Engineer: Which surface of the target does the binder cover? The target is a cyanobacterial transcriptional regulator of the HxlR family, and the binder is an 89-residue minibinder.

The target sequence is: MPMPHPSNGTKLDCPVHLVLSYIGSKWAILILQELFQGSRRTNEFLSALPGISTKTLTARLRELESYGLVKRTVFPEVPPRVEYSLTAKGREVQPIMAALNQVGQHWLTHSPGDSRSDAPGKRPTTLYGPRSRS

The starting binder is: SGEEAEARELVKALIKAGNDPGVPDKEKDDAMASMAVPLLEFPDVARELAPETISAVETAAKNASPELKAPIEKLEKNIKQIVKEALAQ

Co-folded model of the target and the binder:
Amino acid sequence: MPMPHPSNGTKLDCPVHLVLSYIGSKWAILILQELFQGSRRTNEFLSALPGISTKTLTARLRELESYGLVKRTVFPEVPPRVEYSLTAKGREVQPIMAALNQVGQHWLTHSPGDSRSDAPGKRPTTLYGPRSRS
Amino acid sequence: SGEEAEARELVKALIKAGNDPGVPDKEKDDAMASMAVPLLEFPDVARELAPETISAVETAAKNASPELKAPIEKLEKNIKQIVKEALAQ
Repeated sequence: MPMPHPSNGTKLDCPVHLVLSYIGSKWAILILQELFQGSRRTNEFLSALPGISTKTLTARLRELESYGLVKRTVFPEVPPRVEYSLTAKGREVQPIMAALNQVGQHWLTHSPGDSRSDAPGKRPTTLYGPRSRS
Repeated sequence: SGEEAEARELVKALIKAGNDPGVPDKEKDDAMASMAVPLLEFPDVARELAPETISAVETAAKNASPELKAPIEKLEKNIKQIVKEALAQ
């Protein structure tokens, strides 16, 4: 018996489609990438993901929480400290992050015959996000 | 509504931090960023606590050290906009 997946009136019989329904938004992957580095506070996301609005960050975090990928913890300090971290289910995304990094590294280094594209003084077009070569 | 009650208490505690001259500006900056989430999640809380929230972020911005003045003022504007949008609903 395979683990059941939601059949709530959607046809999510494609595993790729199911995963994309959880993490397929622009910012969801980048938020998860930050959380693989450790737990994060709201300001740490805002700093690490320039261009994200507070409204968008909040919506994405709520969605990831509702999917069981991220948890919010309120530490009862004075003032309270609010942190986000990956759940065990959220850590299952690790192979996807690794594959994205591998493909991205290939694309960044596979310039047409131009291995010097990464040299100092190069245009910033070799950077597409927080990912670096691995 | 238990989640809303928890959000209300969290926002109240963060408001208190913004008003407390003994709280360092870095912690006030973090508190203001942290209150954005429950205020967006629960517009009723944002409406209920609107005067206190606005007063706290204004106080934090007024008293901010030079190093944190700009980021705290940016959060002040952001939180005020969140509250303004909740009041308009």

Analyst: It covers a helical patch that includes Thr42, Asn43, Thr54, Lys55, Thr58 and Arg62, strands bearing Arg72, Val74 and Val82, and loops bearing Arg41, Pro79 and Pro80. Nothing here is measured: structures and binding outcomes alike are computed.

The binder's first helix lies against the target's prolines and valines. Its second helix crosses the helical patch and forms salt bridges with target Arg41 and Arg72, while its fourth reaches target Thr54. Each trial mutates the incumbent, the best binder so far, and is compared with it.

Engineer: What is the expected affinity change for the p.Ala33Gly variant?

Analyst: An increase, so Gly33 enters the incumbent. In the second helix, Ala33 rests against target Thr42 and Asn43, whereas glycine only grazes them. Glycine usually costs a helix some stability, but removing the methyl group may ease a tight fit here.

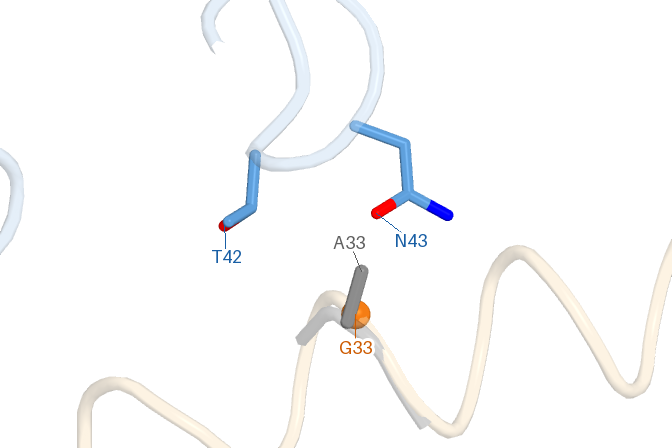
Binder mutation p.Ala33Gly beside target Thr42 and Asn43, with the old side chain gray, the new residue orange and the target's residues blue. Dashes in these pictures mark polar contacts in a single prediction; only those that persist from model to model count as bonds in the text.

Engineer: What is your verdict on p.Glu41Asp: a help, a hindrance, or neither?

Analyst: A major hindrance to predicted binding. Glu41, in the second helix, leans on target Arg62 and pairs with Arg72, though it lies near the target's negative Glu65. Aspartate forms salt bridges with both arginines, so the contacts do not readily explain the drop. Perhaps its shorter reach shifts the binder, since binder Leu40 also leaves target Thr54.

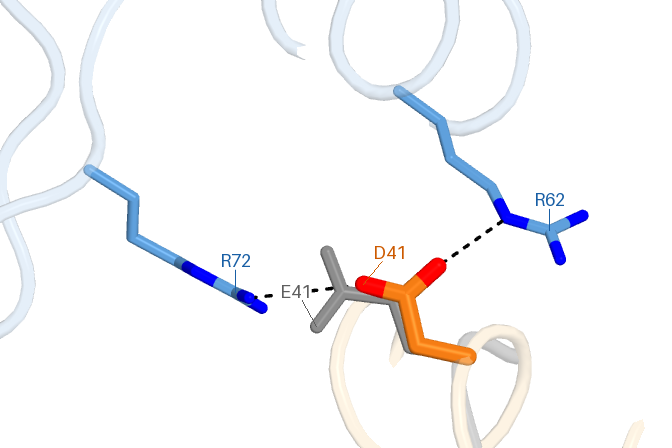
Binder mutation p.Glu41Asp with target Arg62 and Arg72, the old binder superimposed on the new pose.

Engineer: Would p.Ala17Met be a gain or a loss for binding?

Analyst: A large predicted loss. Ala17, in the first helix, sits against target Pro79. With methionine the binder cannot be placed reliably, so the new contacts are unknown. A long side chain may not fit so close to the loop.

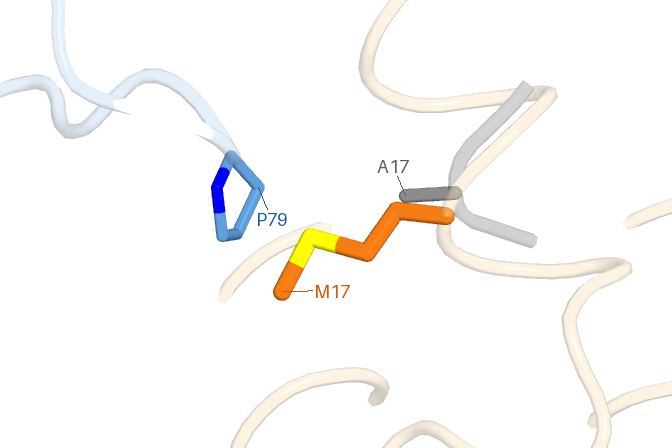
Binder mutation p.Ala17Met with target Pro79.

Engineer: What outcome would you anticipate from p.Ala36Lys?

Analyst: A decline in modelled binding. Ala36, in the second helix, hardly reaches target Thr54, while lysine lies against it. The added contact may not repay the cost of drawing a charged group partly out of water without an acidic partner.

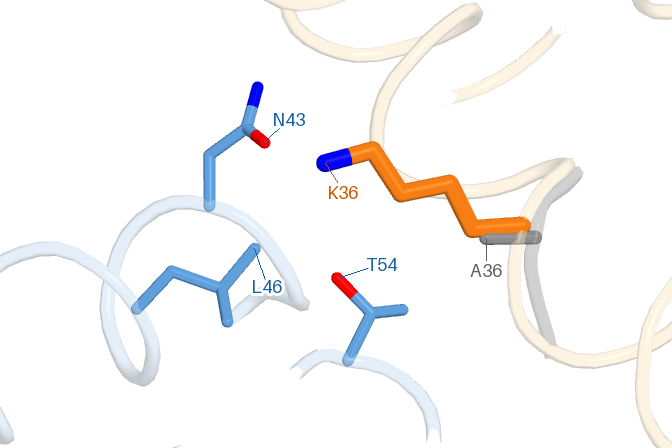
Binder mutation p.Ala36Lys with target Asn43, Leu46 and Thr54.

Engineer: Does the p.Leu10Phe variant show enhanced affinity over the incumbent?

Analyst: No, its predicted affinity is greatly diminished. Leu10, in the first helix, nestles among target Val74, Pro80 and Val82. Phenylalanine keeps the latter two but loses Val74, and binder Ser34 comes away from target Val82. Both side chains are hydrophobic, which suggests that branched leucine matches this patch better than a flat ring does.

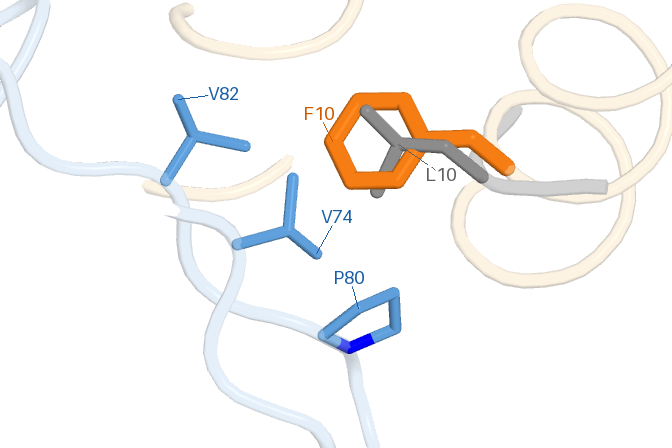
Binder mutation p.Leu10Phe with target Val74, Pro80 and Val82.

Engineer: What affinity change is expected for p.Ser34Trp?

Analyst: A large decrease. Ser34, in the second helix, meets target Val82, and tryptophan extends to Pro80 as well. Binder Glu27 and Ala31 gain contact with target Pro79, but binder Leu10 loses target Val82. The bulky ring plausibly disturbs the seating of the first helix.

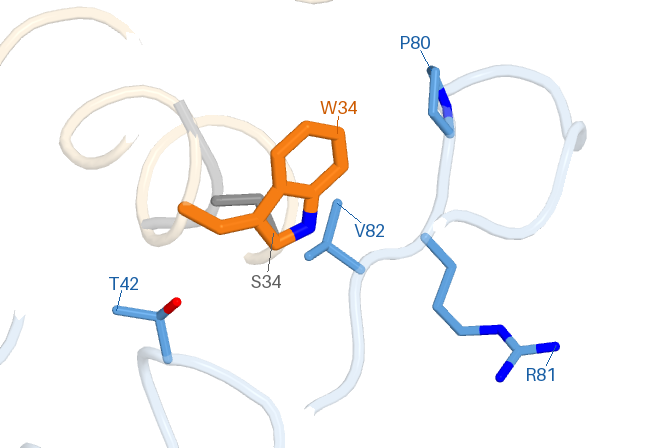
Binder mutation p.Ser34Trp with target Thr42, Pro80, Arg81 and Val82.

Engineer: Is p.Leu14Trp a help, a hindrance, or neither?

Analyst: A help, by prediction, and Trp14 is carried forward. In the incumbent's first helix, Leu14 only skims target Pro79 and Pro80. Tryptophan covers target Pro80 and Val82 and makes a hydrogen bond to the Pro80 backbone, although binder Ser34 loses its contact with that valine. The ring probably suits this spot because it offers both a broad nonpolar face and an NH donor, which leucine lacks.

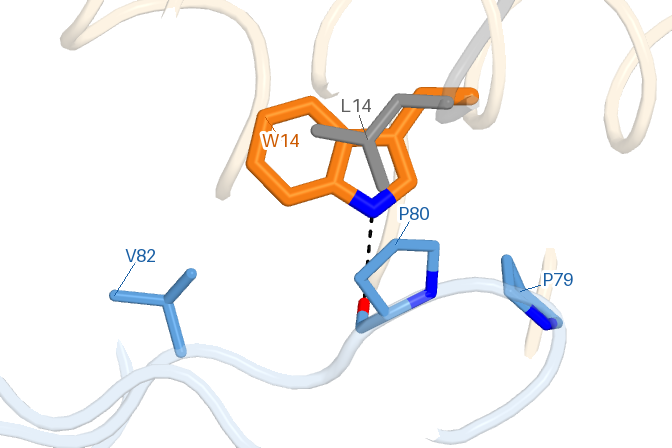
Binder mutation p.Leu14Trp with target Pro79, Pro80 and Val82.

Engineer: Would p.Ala17Val together with p.Val37Trp be a gain or a loss?

Analyst: A loss in computed binding. Val17 touches target Pro79, as alanine does. In the second helix, Val37 lightly brushes target Thr42, Thr58, Arg72 and Tyr84, while tryptophan settles against Arg72. Among other shifts, binder Glu41 loses its salt bridge to that arginine, and binder Glu85 gains one to target Lys55. Crowding around the arginine is possible, but the trial cannot assign the loss to either mutation.

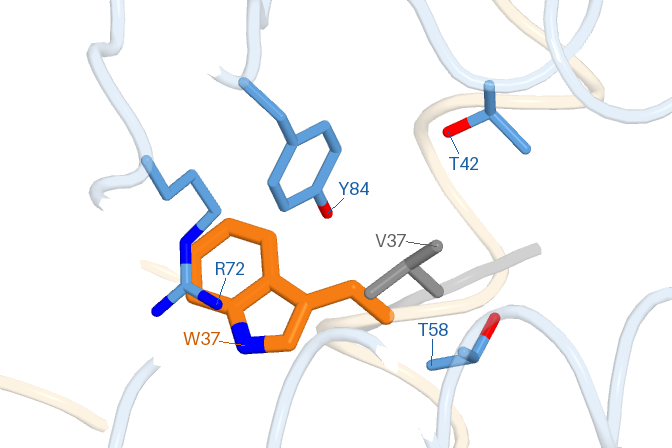
Binder mutation p.Val37Trp with target Thr42, Thr58, Arg72 and Tyr84.

Engineer: What would you anticipate for binding with p.Glu41Arg?

Analyst: Essentially no predicted change, so Glu41 stays. The new arginine keeps contact with target Thr58 and escapes repulsion from Glu65, but faces like charges in target Arg62 and Arg72. Binder Glu6 takes over the salt bridge to the latter. Since charge reversal is tolerated and the shorter aspartate is not, reach may matter more here than charge.

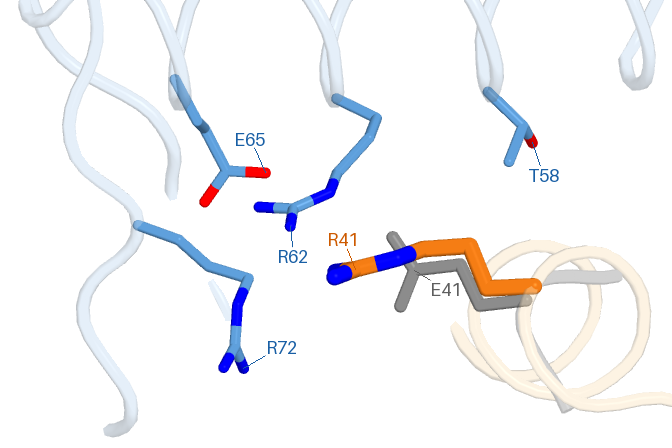
Binder mutation p.Glu41Arg with target Thr58, Arg62, Glu65 and Arg72.

Engineer: Does p.Asp30Asn enhance affinity over the incumbent?

Analyst: No, predicted affinity is comparable. Asp30, in the second helix, forms a salt bridge with target Arg41. Neutral asparagine stays against the arginine without it, suggesting that this charge pair adds little overall.

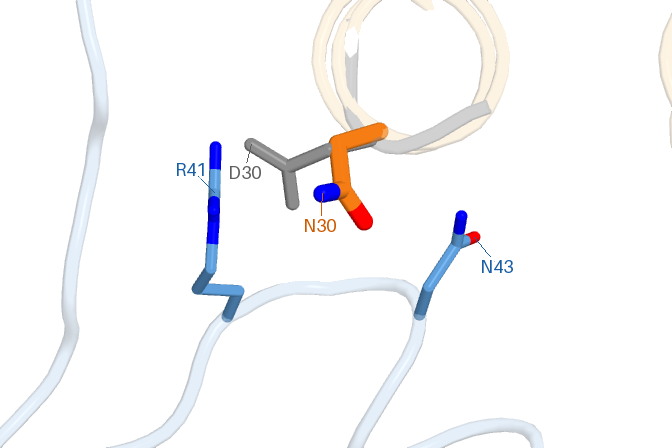
Binder mutation p.Asp30Asn with target Arg41 and Asn43.

Engineer: What is the expected affinity change with p.Glu27Met?

Analyst: None to speak of. Glu27, in the second helix, scarcely meets target Pro79, and methionine makes fuller contact. A nonpolar side chain is a reasonable partner for proline, but this contact seems too peripheral to matter, and the incumbent stands.

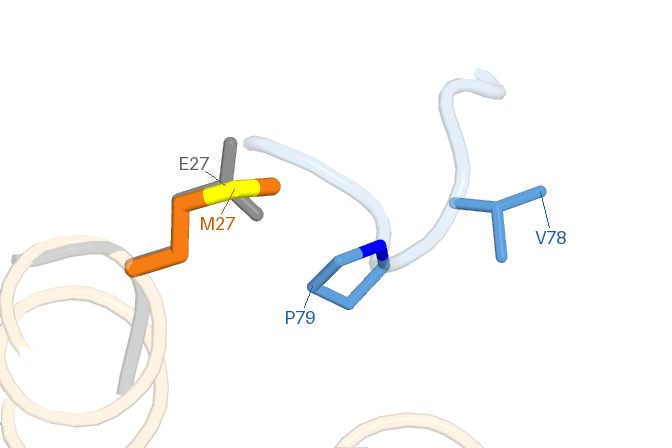
Binder mutation p.Glu27Met with target Val78 and Pro79.

Engineer: Could you give me your verdict on p.Ala13Phe?

Analyst: A severe hindrance, as modelled. Ala13, in the first helix, lies against target Pro80. The phenylalanine variant has no trustworthy bound arrangement, so I can only infer that the rigid ring lacks room between helix and loop.

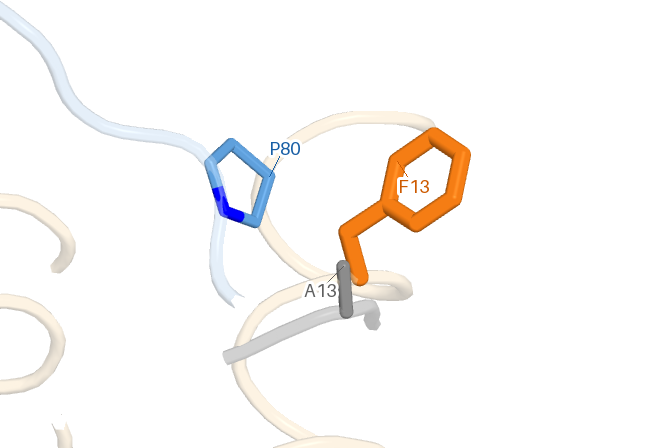
Binder mutation p.Ala13Phe with target Pro80.

Engineer: Would p.Ser34Asp with p.Pro38Tyr be a gain or a loss?

Analyst: A predicted gain, and both join the incumbent. Ser34 by now only grazes target Thr42, whereas aspartate forms a salt bridge with target Arg41, rests on Val82 and hydrogen-bonds to its backbone. Pro38 has no consistent target contact, while tyrosine lies against target Arg72 and Val82 and hydrogen-bonds to the arginine.

Nearby, binder Ala31 and Val37 gain contact with target Pro79 and Thr42, respectively, and binder Asp29 loses a hydrogen bond to target Asn43. Compact aspartate may fit where tryptophan does not, and replacing proline may steady the second helix, but neither mutation can be credited alone.

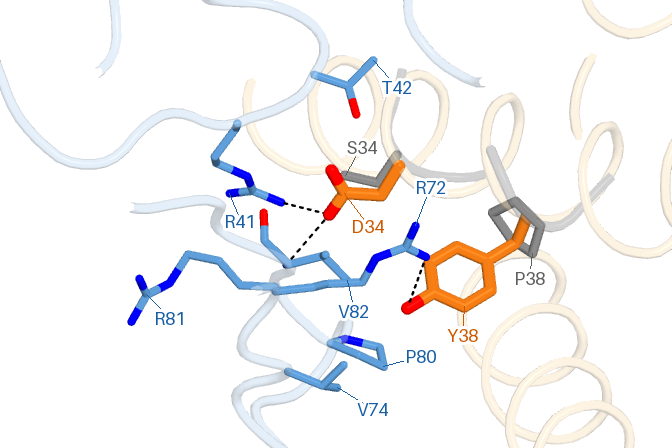
Binder mutations p.Ser34Asp and p.Pro38Tyr with target residues including Arg41, Thr42, Arg72 and Val82.

Engineer: What outcome would you anticipate with p.Asp30Ser?

Analyst: Essentially no change in computed binding. Serine gives up the salt bridge and makes only glancing contact with target Arg41 and Asn43. This agrees with the asparagine trial: Asp30 stays, but its charge looks dispensable.

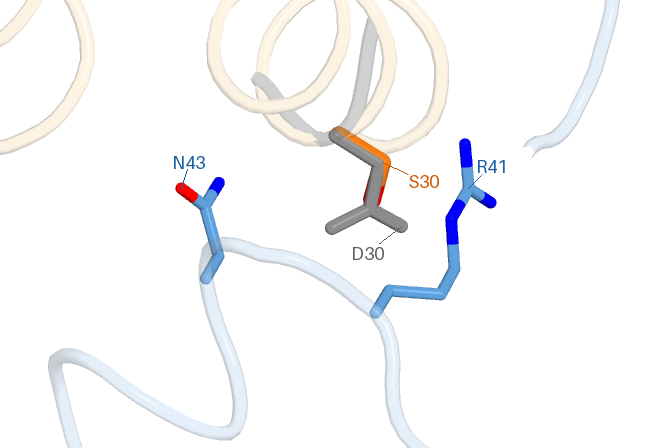
Binder mutation p.Asp30Ser with target Arg41 and Asn43.

Engineer: Does combining p.Leu75Ile and p.Asn78Ile enhance affinity?

Analyst: No, it is predicted to be comparable. Both sit in the fourth helix, where residue 75 stays at the fringe of target Asn43 either way. Ile78 cannot keep asparagine's hydrogen bond to target Thr54 and hardly reaches it, while binder Glu41 gains a salt bridge to target Arg62. These effects may be small or may cancel, and neither mutation is kept.

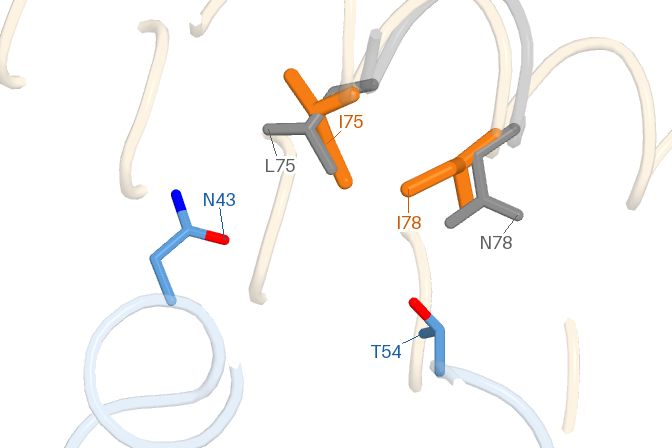
Binder mutations p.Leu75Ile and p.Asn78Ile with target Asn43 and Thr54.

Engineer: What change in affinity do you expect from p.Asp29Asn?

Analyst: None of note is predicted. This second-helix residue hydrogen-bonds to target Asn43 through its own backbone, both before and after. That probably explains why removing the side chain's charge matters so little.

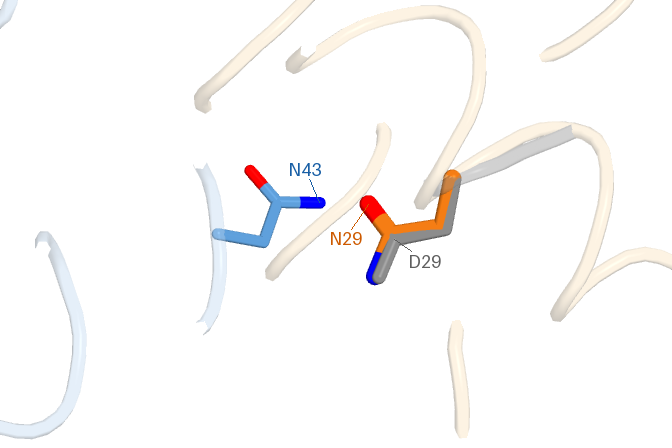
Binder mutation p.Asp29Asn with target Asn43.

Engineer: Are p.Ala13Glu and p.Leu40Glu together a help, a hindrance, or neither?

Analyst: Neither, really, in the predictions. Glu13 keeps alanine's contact with target Pro80, perhaps bending aside as phenylalanine cannot. In the second helix, Glu40 spans target Thr54, Lys55 and Thr58 as leucine does, adding a hydrogen bond to the lysine's backbone. Binder Glu41 also pairs with target Arg62. One mutation could mask the other, and the incumbent is unchanged.

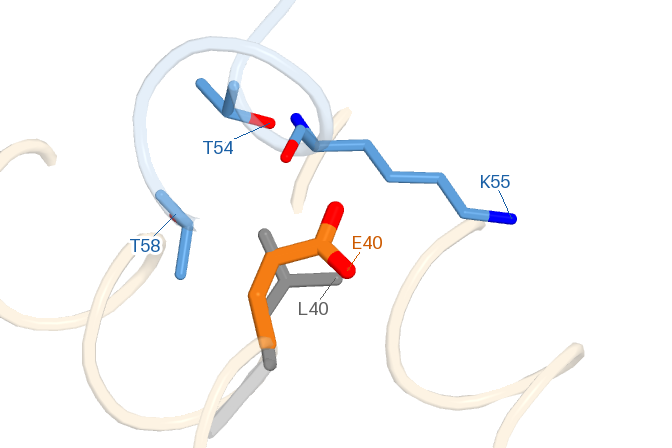
Binder mutation p.Leu40Glu with target Thr54, Lys55 and Thr58.

Engineer: Would p.Glu27Asp be a gain or a loss?

Analyst: Neither one, as computed. Glutamate just brushes target Val78 and Pro79, while aspartate sits against the proline. As with methionine, closer contact from this position brings no evident benefit.

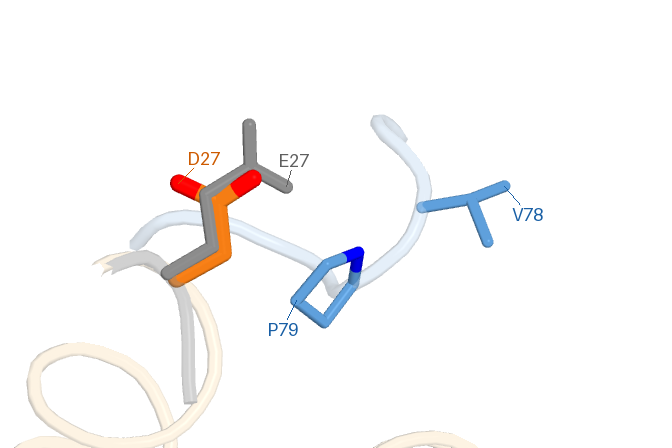
Binder mutation p.Glu27Asp with target Val78 and Pro79.

Engineer: Which design comes out best overall?

Analyst: The one carrying p.Leu14Trp, p.Ala33Gly, p.Ser34Asp and p.Pro38Tyr. It is predicted to bind far better than the starting design, and its interface is modelled with confidence.

Its sequence is: SGEEAEARELVKAWIKAGNDPGVPDKEKDDAMGDMAVYLLEFPDVARELAPETISAVETAAKNASPELKAPIEKLEKNIKQIVKEALAQ

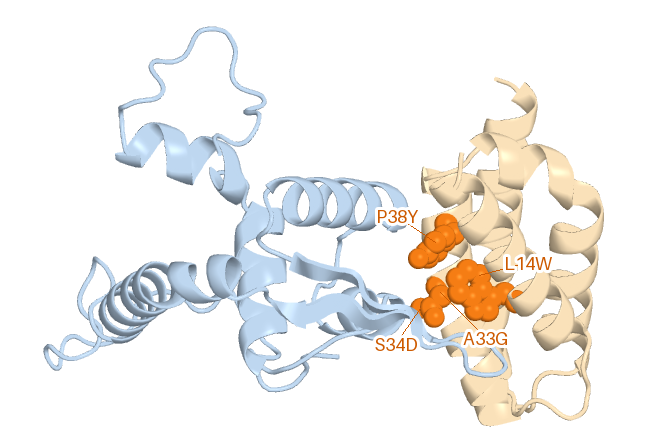
The whole final complex, with the target pale blue, the binder pale orange and the side chains that differ from the start as orange spheres.

Engineer: So what does this target want from a binder?

Analyst: The predictions favor a closely fitted nonpolar face over target Val74, Pro79, Pro80 and Val82. On the binder's first helix, that means branched Leu10, small residues at 13 and 17, and Trp14 with its hydrogen bond to the target backbone.

On the second helix, they favor glycine at 33 and, as a pair, Asp34 and Tyr38, which engage target Arg41, Arg72 and Val82. Binder Val37 and Leu40 cover the target's helical patch, alongside a long side chain of either charge at 41. Binder positions 27, 29 and 30 accept the substitutions tried, as do 13, 40, 75 and 78 in their paired trials.

They disfavor phenylalanine at binder positions 10 and 13, methionine at 17, tryptophan at 34, lysine at 36, aspartate at 41, and Val17 combined with Trp37. Extra contact alone is a poor guide: where larger side chains accompany better predicted binding, they fill loosely engaged positions and bring a hydrogen bond or salt bridge with them.